The surface to cover on tRNA (guanine-N(7)-)-methyltransferase from Bacillota is a patchwork of loops and helices. It runs from the N-terminal segment, across a central patch and a proline-containing loop, to a helix near the C-terminus. Lysines and arginines dot it, with aromatic rings in between. Every structure and verdict here comes from prediction, and no affinity has been measured.

Target sequence: MRLRYVHGQYEYLQNHEKAITEPEKRGYMLNDAFKNNNPIHVELGCGKGKFLRETALKNPQVNFFGFEKSVKVAYRCAKCVIENDPDNYFVVYSNGDILTDVFEPKSIERIYLNFSDPWPKPSHYKRRLTHKNFLDVYRKVLKDGGEIHMKTDNDDLFEYSLQELEADNWEIVMCTRDLHNSPYAEDNVMTEYEQRFTEQGKKINKLVARLK

Starting binder, a 94-residue minibinder: HLSEESRIEFVEKVVELVQEILGLSEDNPTVVQLFQDLLDLVEFFEENPDYTDDDFQLAALSTVETNFSDASPLILEEIDKGMDEIVDEVEAAS

Backbone model:
Amino acid sequence: MRLRYVHGQYEYLQNHEKAITEPEKRGYMLNDAFKNNNPIHVELGCGKGKFLRETALKNPQVNFFGFEKSVKVAYRCAKCVIENDPDNYFVVYSNGDILTDVFEPKSIERIYLNFSDPWPKPSHYKRRLTHKNFLDVYRKVLKDGGEIHMKTDNDDLFEYSLQELEADNWEIVMCTRDLHNSPYAEDNVMTEYEQRFTEQGKKINKLVARLK
Amino acid sequence: HLSEESRIEFVEKVVELVQEILGLSEDNPTVVQLFQDLLDLVEFFEENPDYTDDDFQLAALSTVETNFSDASPLILEEIDKGMDEIVDEVEAAS
Repeated sequence: MRLRYVHGQYEYLQNHEKAITEPEKRGYMLNDAFKNNNPIHVELGCGKGKFLRETALKNPQVNFFGFEKSVKVAYRCAKCVIENDPDNYFVVYSNGDILTDVFEPKSIERIYLNFSDPWPKPSHYKRRLTHKNFLDVYRKVLKDGGEIHMKTDNDDLFEYSLQELEADNWEIVMCTRDLHNSPYAEDNVMTEYEQRFTEQGKKINKLVARLK
Repeated sequence: HLSEESRIEFVEKVVELVQEILGLSEDNPTVVQLFQDLLDLVEFFEENPDYTDDDFQLAALSTVETNFSDASPLILEEIDKGMDEIVDEVEAAS
């Protein structure tokens, strides 16, 4: 179903208890958004929040932030609460470029990159979430031993990401080009895109990269 | 669903919409970059038919938001509204 414009989408986000707007203007770091010292996981491009919400439910001892730059999509994420919705996540309406502005250095345990935009033209590679410019940002905010977890159906983006991570001295601790037929399928939480692509018979690529 | 011609028509109308809302000329460097980026997006979707027209519209909105990341959320919401209307227009004409 197409995501249609709804009047007042931004105002709704501003007033929603699980949504954060203008995170850089709140006078505190997102590290302090929860009243605990639980590990922090971040999803860049959380969509309507299926992965964010389900992963938060399975991991109540982790604090989750799902970043979404599209007001239309973030609005839907904020509206899609579930019965017994977990209390350990926020959806953040913002571009992922601001991580160094809103998180303390060396404080994030894990960053998820789920089905990010592939940007296939070389002139657009700086927009890929695994481009060096983004890897530099992740290195600043990830704690020692922190990880990037990436899934995509796009083979070109996946191979690019492996090359960029290796060139930037990340350890590839896991890699599969057929996630759902791998040993890693059991613990995998599926995104909405992932379900659709799997139903179409597409194989899903996944990697885990760790700071060296 | 949408043909390459329809996607190009959509792109042209989106660029015009952005110009109108932001008061920018067609030779503004960011407008020129947006147009190029959206045409590249059309090429991507032509090469990747497994993606839907809904995927294309969301990717196009993301492209606008990326090129105009300093615009207010209310301005971006107005563009979003206009892009919905453009999709409906282009679909009806095709």

Initially, binder helix 2 lies by target Lys121 and His124, helix 3 crosses Lys69 and Asp117, and helix 4 follows the N-terminal segment. Mutations always refer to the binder. Each candidate is made from, and compared with, the parent sequence: the best design so far.

## Candidate 1: positions 61 and 81

What happens with Leu61Arg and Lys81Gln?

Result: The pair is expected to hurt badly, and the model cannot place the binder reliably. In the parent, Leu61 rests against target Lys72 and Lys81 against target Tyr5. Arginine may be repelled by Lys72, though neither mutation is tested alone.

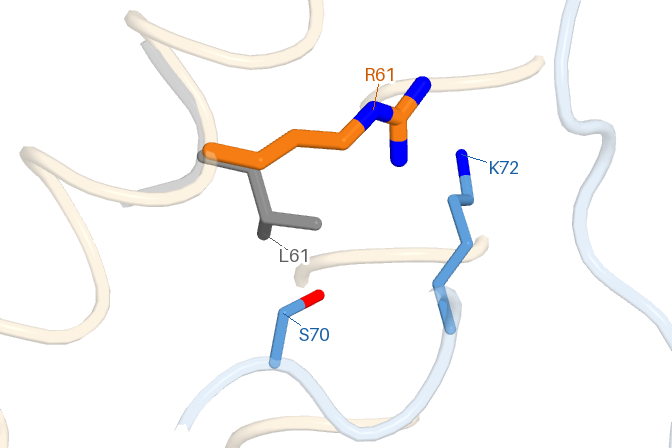
Leu61Arg overlaid on the parent's pose near Ser70 and Lys72, with the old side chain gray, the new one orange and target residues blue. Each close-up shows one of several predicted models, with close polar atoms joined by dashes; the description keeps to bonds found in a majority of the models.

## Candidate 2: tyrosines and a methionine

How do Asp40Tyr, Asp54Met, Asn67Tyr and Asp80Tyr fare?

Result: This candidate is inferior by the score. Tyr40 and Tyr80 pack against the target but forfeit the aspartates' salt bridges to its Lys121 and Lys72. Met54 trades target Arg2 for Leu3, and position 67 still only grazes target Arg127. Packing seems a poor substitute for these charge pairs.

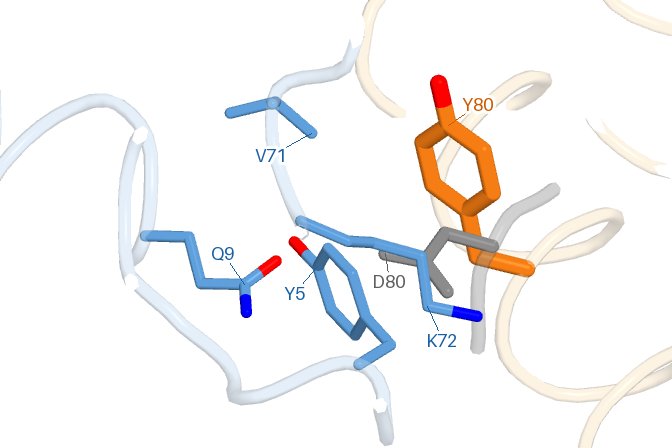
Asp80Tyr with target Tyr5, Gln9, Val71 and Lys72.

## Candidate 3: across three helices

What about Gln33Glu, Glu65Met, Asn67Glu and Glu77His?

Result: Binding is far less likely, by the model, which settles on no dependable arrangement. Positions 33 and 67 only brush the parent's interface, and Glu65 leans on target Ser70. Glu77 is a stronger suspect, since it hydrogen-bonds to target Tyr5 and the backbone of Gly8 through Tyr10.

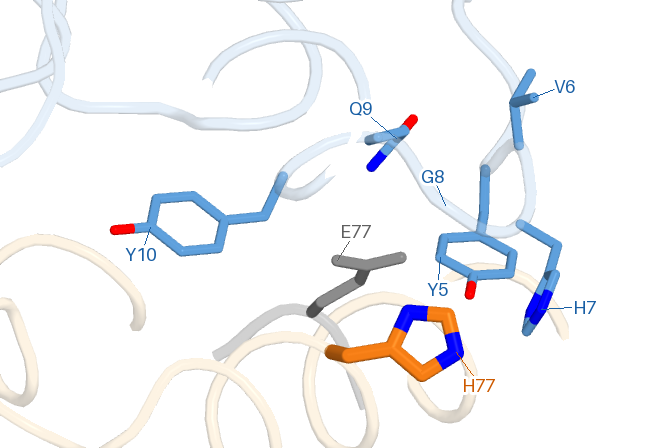
Glu77His overlaid on the parent's pose beside target Tyr5 through Tyr10.

## Candidate 4: along helix 4

Where do Pro73Tyr and Asp88Thr lead?

Result: They are predicted to weaken binding greatly, leaving its geometry uncertain. Compact Pro73 nestles against target Tyr10 and Tyr93, where a large ring may not fit. Threonine also lacks the charge that pairs Asp88 with target Arg2 and Arg4.

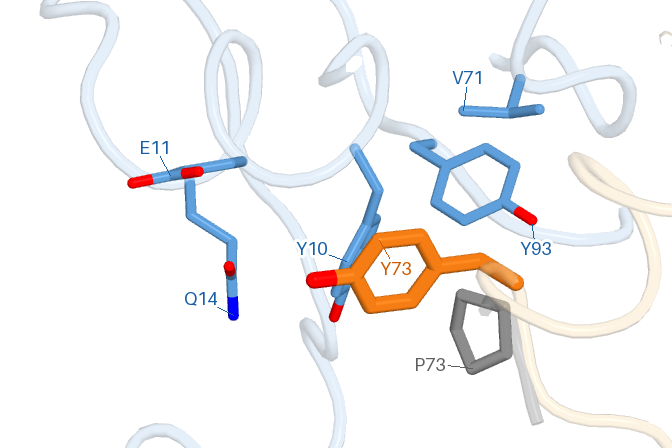
Pro73Tyr overlaid on the parent's pose near target Tyr10, Val71 and Tyr93.

## Candidate 5: three polar side chains

What follows from Glu43Ile, Tyr51Phe and Ser62Asn?

Result: The score is far inferior, with no trustworthy complex. Isoleucine cannot replace Glu43's salt bridge to target Lys121, and phenylalanine lacks the hydroxyl Tyr51 can offer target Asp153. Asparagine may also disturb Ser62's hydrogen bonds to target Lys69 and Asp117.

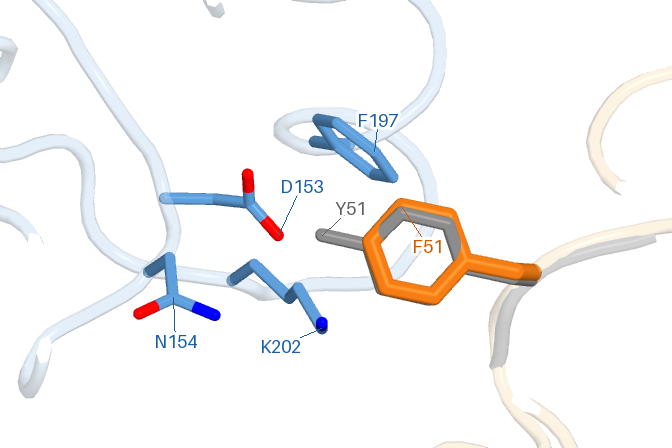
Tyr51Phe overlaid on the parent's pose near target Asp153 and Phe197.

## Candidate 6: positions 50, 63 and 80

How do Asp50Tyr, Thr63Val and Asp80Ser compare?

Result: This candidate is predicted to bind more tightly and becomes the parent sequence. Loop residue 50 gives up its salt bridge to target Lys202, but as tyrosine it packs against Lys202 and Phe197 and hydrogen-bonds to Asp153. Val63 settles against target Trp119, which threonine merely skimmed. Ser80 keeps only a hydrogen bond to target Lys72, so the new aromatic and nonpolar contacts probably supply the gain.

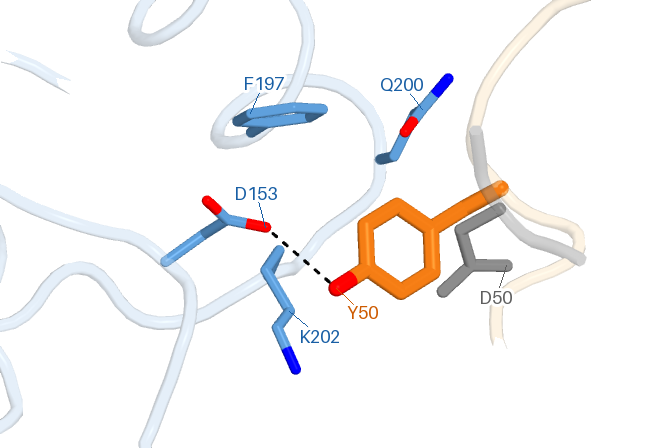
Asp50Tyr with target Asp153, Phe197, Gln200 and Lys202.

## Candidate 7: near the target's N-terminus

What do Gln57Thr, Ser80Leu, Val87Met and Glu91Tyr do?

Result: Together they are expected to hurt. Thr57 and Met87 touch target Arg2, but its salt bridge to Glu91 disappears, and binder Asp84 replaces Asp54 as a charge partner. Leu80 packs on target Lys72 without serine's hydrogen bond. Lost polar contacts may outweigh the packing.

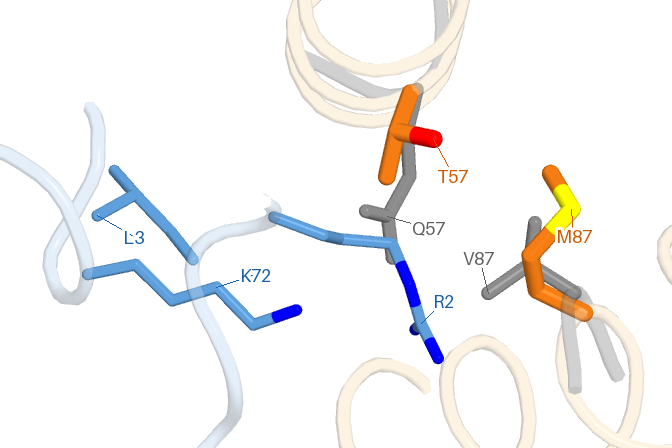
Gln57Thr and Val87Met with target Arg2, Leu3 and Lys72.

## Candidate 8: helices 2 and 3 and their loop

What comes of Asp37His, Tyr50Leu, Asp55Val and Thr66Ala?

Result: The model finds this binder much less likely to bind and cannot position it with confidence. Asp37 and Asp55 surrender the charges that pair with target Arg127 and Arg196. Neither Leu50 nor Ala66 can reproduce the side-chain hydrogen bonds to target Asp153 and Lys69, respectively.

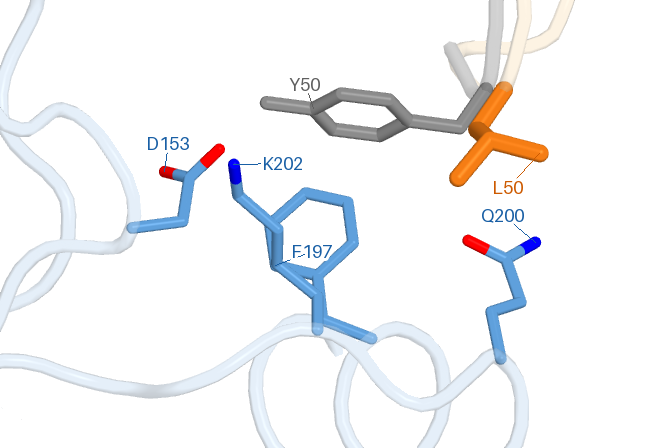
Tyr50Leu overlaid on the parent's pose near target Asp153, Phe197 and Lys202.

## Candidate 9: from the loop to helix 4

How does the model judge Tyr50Phe, Asn67Ser, Pro73Val and Asp84Arg?

Result: Predicted binding is far weaker, with no clear docking position. Arg84 puts positive charge where aspartate pairs with target Lys72, making repulsion plausible. Hydrogen bonds from Tyr50 to target Asp153 and Asn67 to target Arg127 are also at stake, along with Pro73's aromatic packing.

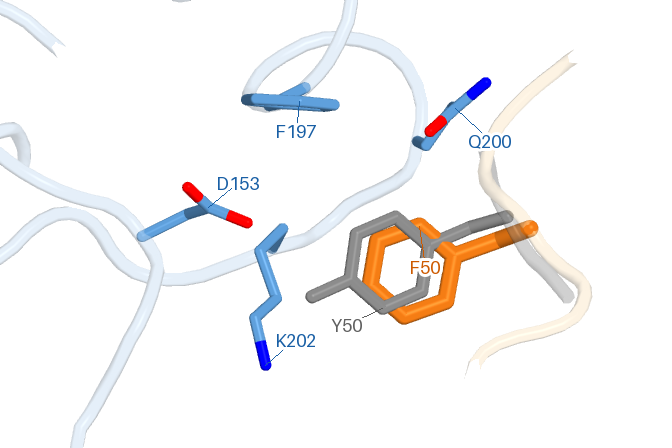
Tyr50Phe overlaid on the parent's pose near target Asp153, Phe197 and Lys202.

## Candidate 10: side-chain length

What is the effect of Glu43Asp, Asp54Glu and Leu58Tyr?

Result: By the score, the candidate is inferior. The shorter Asp43 loses target Lys121, while the longer Glu54 leaves target Arg2 for Lys48. Tyr58 exchanges target Leu3 for Glu68 and Val73. The new partners apparently fail to compensate for releasing the target's N-terminal segment.

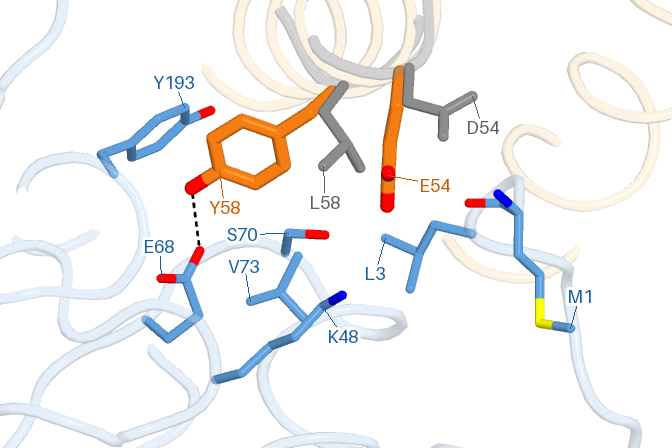
Asp54Glu and Leu58Tyr with target Leu3, Lys48, Glu68 and Val73.

## Candidate 11: positions 43 and 62

What if Glu43Asp accompanies Ser62Val?

Result: The score is essentially unchanged, and the parent stays. Asp43 again misses target Lys121, and Val62 loses serine's hydrogen bonds to target Lys69 and Asp117. These contacts look dispensable here, which points to positions 54 and 58 for the previous candidate's decline.

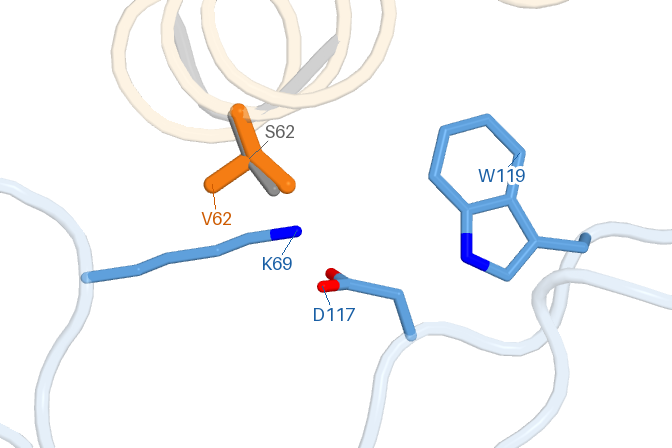
Ser62Val with target Lys69, Asp117 and Trp119.

## Candidate 12: positions 33, 62 and 91

What do Gln33Arg, Ser62Ile and Glu91Gln bring?

Result: They are expected neither to help nor to hurt, so the parent is kept. Ile62 packs against target Asp117 in place of hydrogen bonding. Arg33 approaches the like-charged target Arg127, and Gln91 lets go of target Arg2. The contacts do not explain why this costs so little.

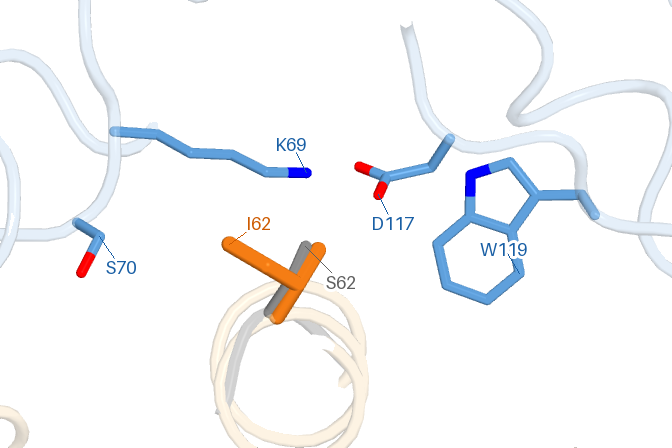
Ser62Ile with target Lys69, Ser70, Asp117 and Trp119.

## Candidate 13: positions 44, 55 and 73

How do Phe44His, Asp55Phe and Pro73Arg perform?

Result: A large drop in binding is predicted, and no convincing complex emerges. Histidine is more polar than Phe44, which lies on target Pro118 and Pro120. Phe55 cannot form a salt bridge with target Arg196, and arginine is much bulkier than Pro73. Any of these could be responsible.

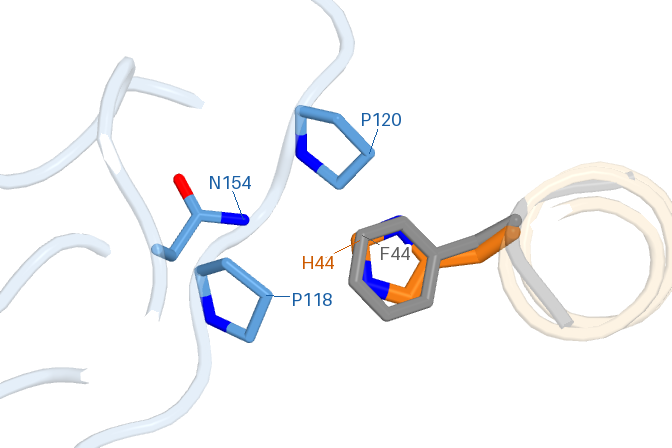
Phe44His overlaid on the parent's pose near target Pro118, Pro120 and Asn154.

## Candidate 14: helices 3 and 4

What happens with Ala59Lys, Leu76Phe, Ser80Asp and Val87Phe?

Result: The combination is superior by the score and becomes the parent sequence. Lys59 reaches target Asp117, forming a salt bridge where alanine had no steady contact, though Ser62 loses its hydrogen bonds. Restored Asp80 regains target Lys72 as a charge partner, plus contacts with Gln9 and Tyr5. Phe87 still packs on target Arg2, and Phe76 remains marginal. Charge matching is a plausible explanation.

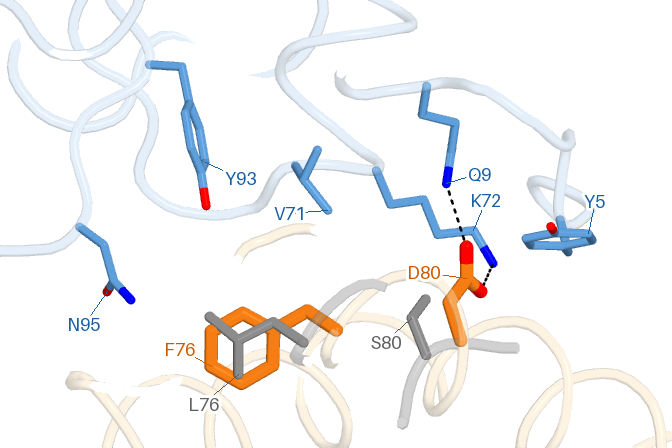
Ser80Asp and Leu76Phe with target Tyr5, Gln9, Val71, Lys72 and Tyr93.

## Candidate 15: four charged positions

Where do Asp37Met, Glu43Ile, Lys59Gln and Asp84Phe take the design?

Result: It is much less likely to bind, by the model, and its placement is unresolved. Every mutation removes a salt-bridging charge: those facing target Arg127, Lys121 and Asp117, and Asp84's link to target Arg2 and Arg4. The losses may well be cumulative.

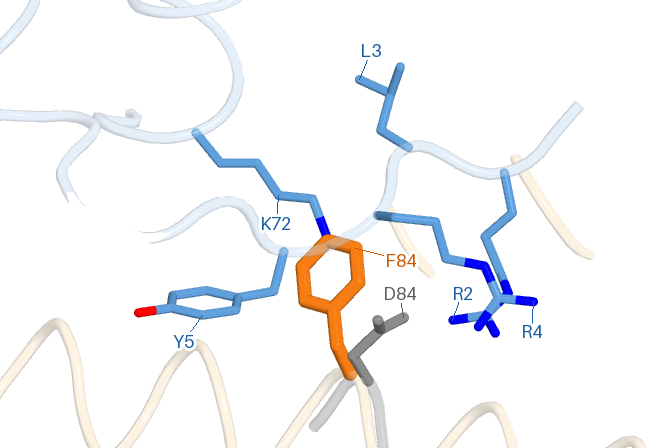
Asp84Phe overlaid on the parent's pose near target Arg2, Arg4, Tyr5 and Lys72.

## Candidate 16: positions 67 and 91

What about Asn67Asp with Glu91Lys?

Result: Tighter binding is predicted, and both mutations enter the parent sequence. Asn67 only skims target Arg127 in the outgoing parent, whereas the similarly sized Asp67 forms a salt bridge. Position 91 has no steady contact before or after, so Asp67 is the likelier contributor. Binder Ser62 also recovers its hydrogen bond to target Asp117.

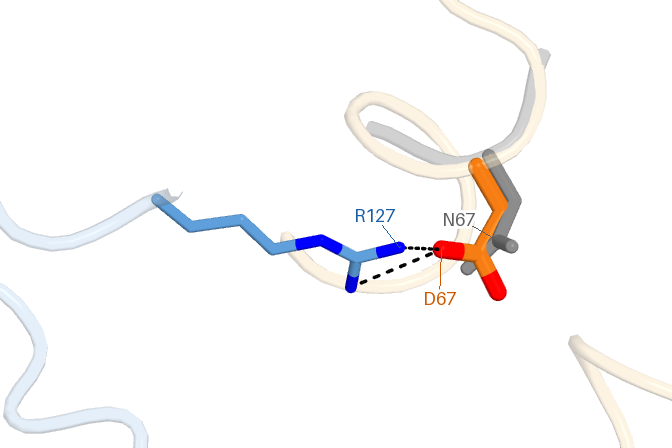
Asn67Asp with target Arg127.

## Candidate 17: positions 61, 67 and 77

How do Leu61Met, Asp67Ser and Glu77Thr fare?

Result: This set is expected to hurt severely. Met61 loses target Lys72, and Ser67 loses target Arg127. Thr77 still touches target Tyr5 but drops the backbone hydrogen bonds to Gly8, Gln9 and Tyr10, probably because it lacks glutamate's reach and carboxylate.

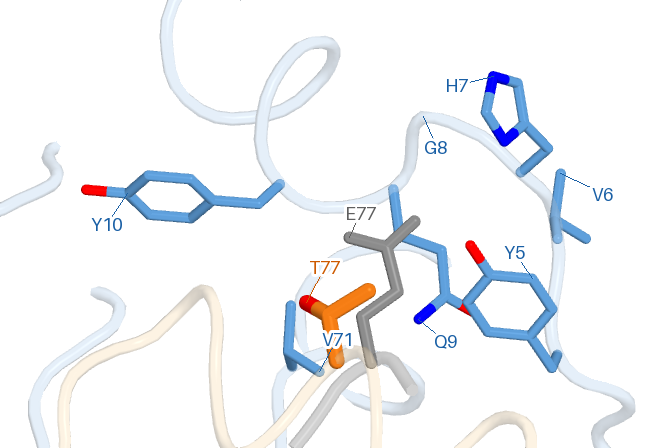
Glu77Thr with target Tyr5 through Tyr10 and Val71.

## Candidate 18: three acidic positions

What follows from Asp37Thr, Asp55Leu and Glu77Leu?

Result: The candidate is far inferior by the score, with no reliable binding mode. It removes the charges facing target Arg127 and Arg196, and leucine's side chain cannot hydrogen-bond to the target backbone as Glu77 does.

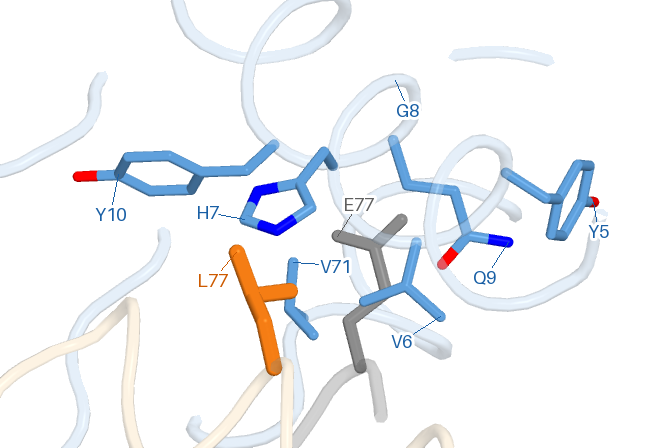
Glu77Leu with target Tyr5 through Tyr10 and Val71.

## What this target wants

Candidate 16 is the best design, far superior to the start by the score, with a confidently predicted interface. It carries Asp50Tyr, Ala59Lys, Thr63Val, Asn67Asp, Leu76Phe, Val87Phe and Glu91Lys, while position 80 has returned to aspartate.

Final binder: HLSEESRIEFVEKVVELVQEILGLSEDNPTVVQLFQDLLDLVEFFEENPYYTDDDFQLKALSVVETDFSDASPLIFEEIDKGMDEIFDEVKAAS

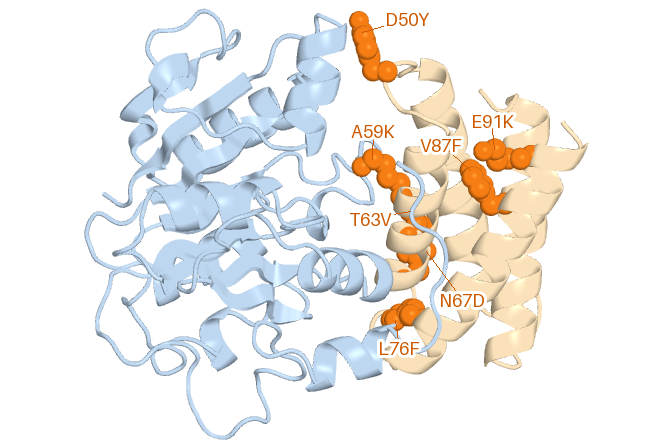
The final complex, with the target pale blue, the binder pale orange and side chains that differ from the start as orange spheres.

The predictions favor acidic side chains facing the target's positive charges: binder Asp37 and Asp67 at Arg127, Asp55 at Arg196, Asp80 at Lys72, and Asp84 and Asp88 near Arg2 and Arg4. Binder Asp54 and Glu77 hold the target's N-terminal backbone, while Lys59 complements target Asp117.

For packing, they favor binder Tyr50 and Tyr51 at target Phe197, Phe44 at Pro118, Val63 at Trp119, leucines 58 and 61 at Lys72, and compact Pro73 against Tyr10 and Tyr93. Binder positions 43, 62 and 91 appear more forgiving.

Because mutations come in groups, each preference is an inference. The patterns to avoid are stripping several salt bridges at once, placing arginine beside target Lys72, and replacing binder Pro73 or Glu77, changes that always accompany a steep predicted loss.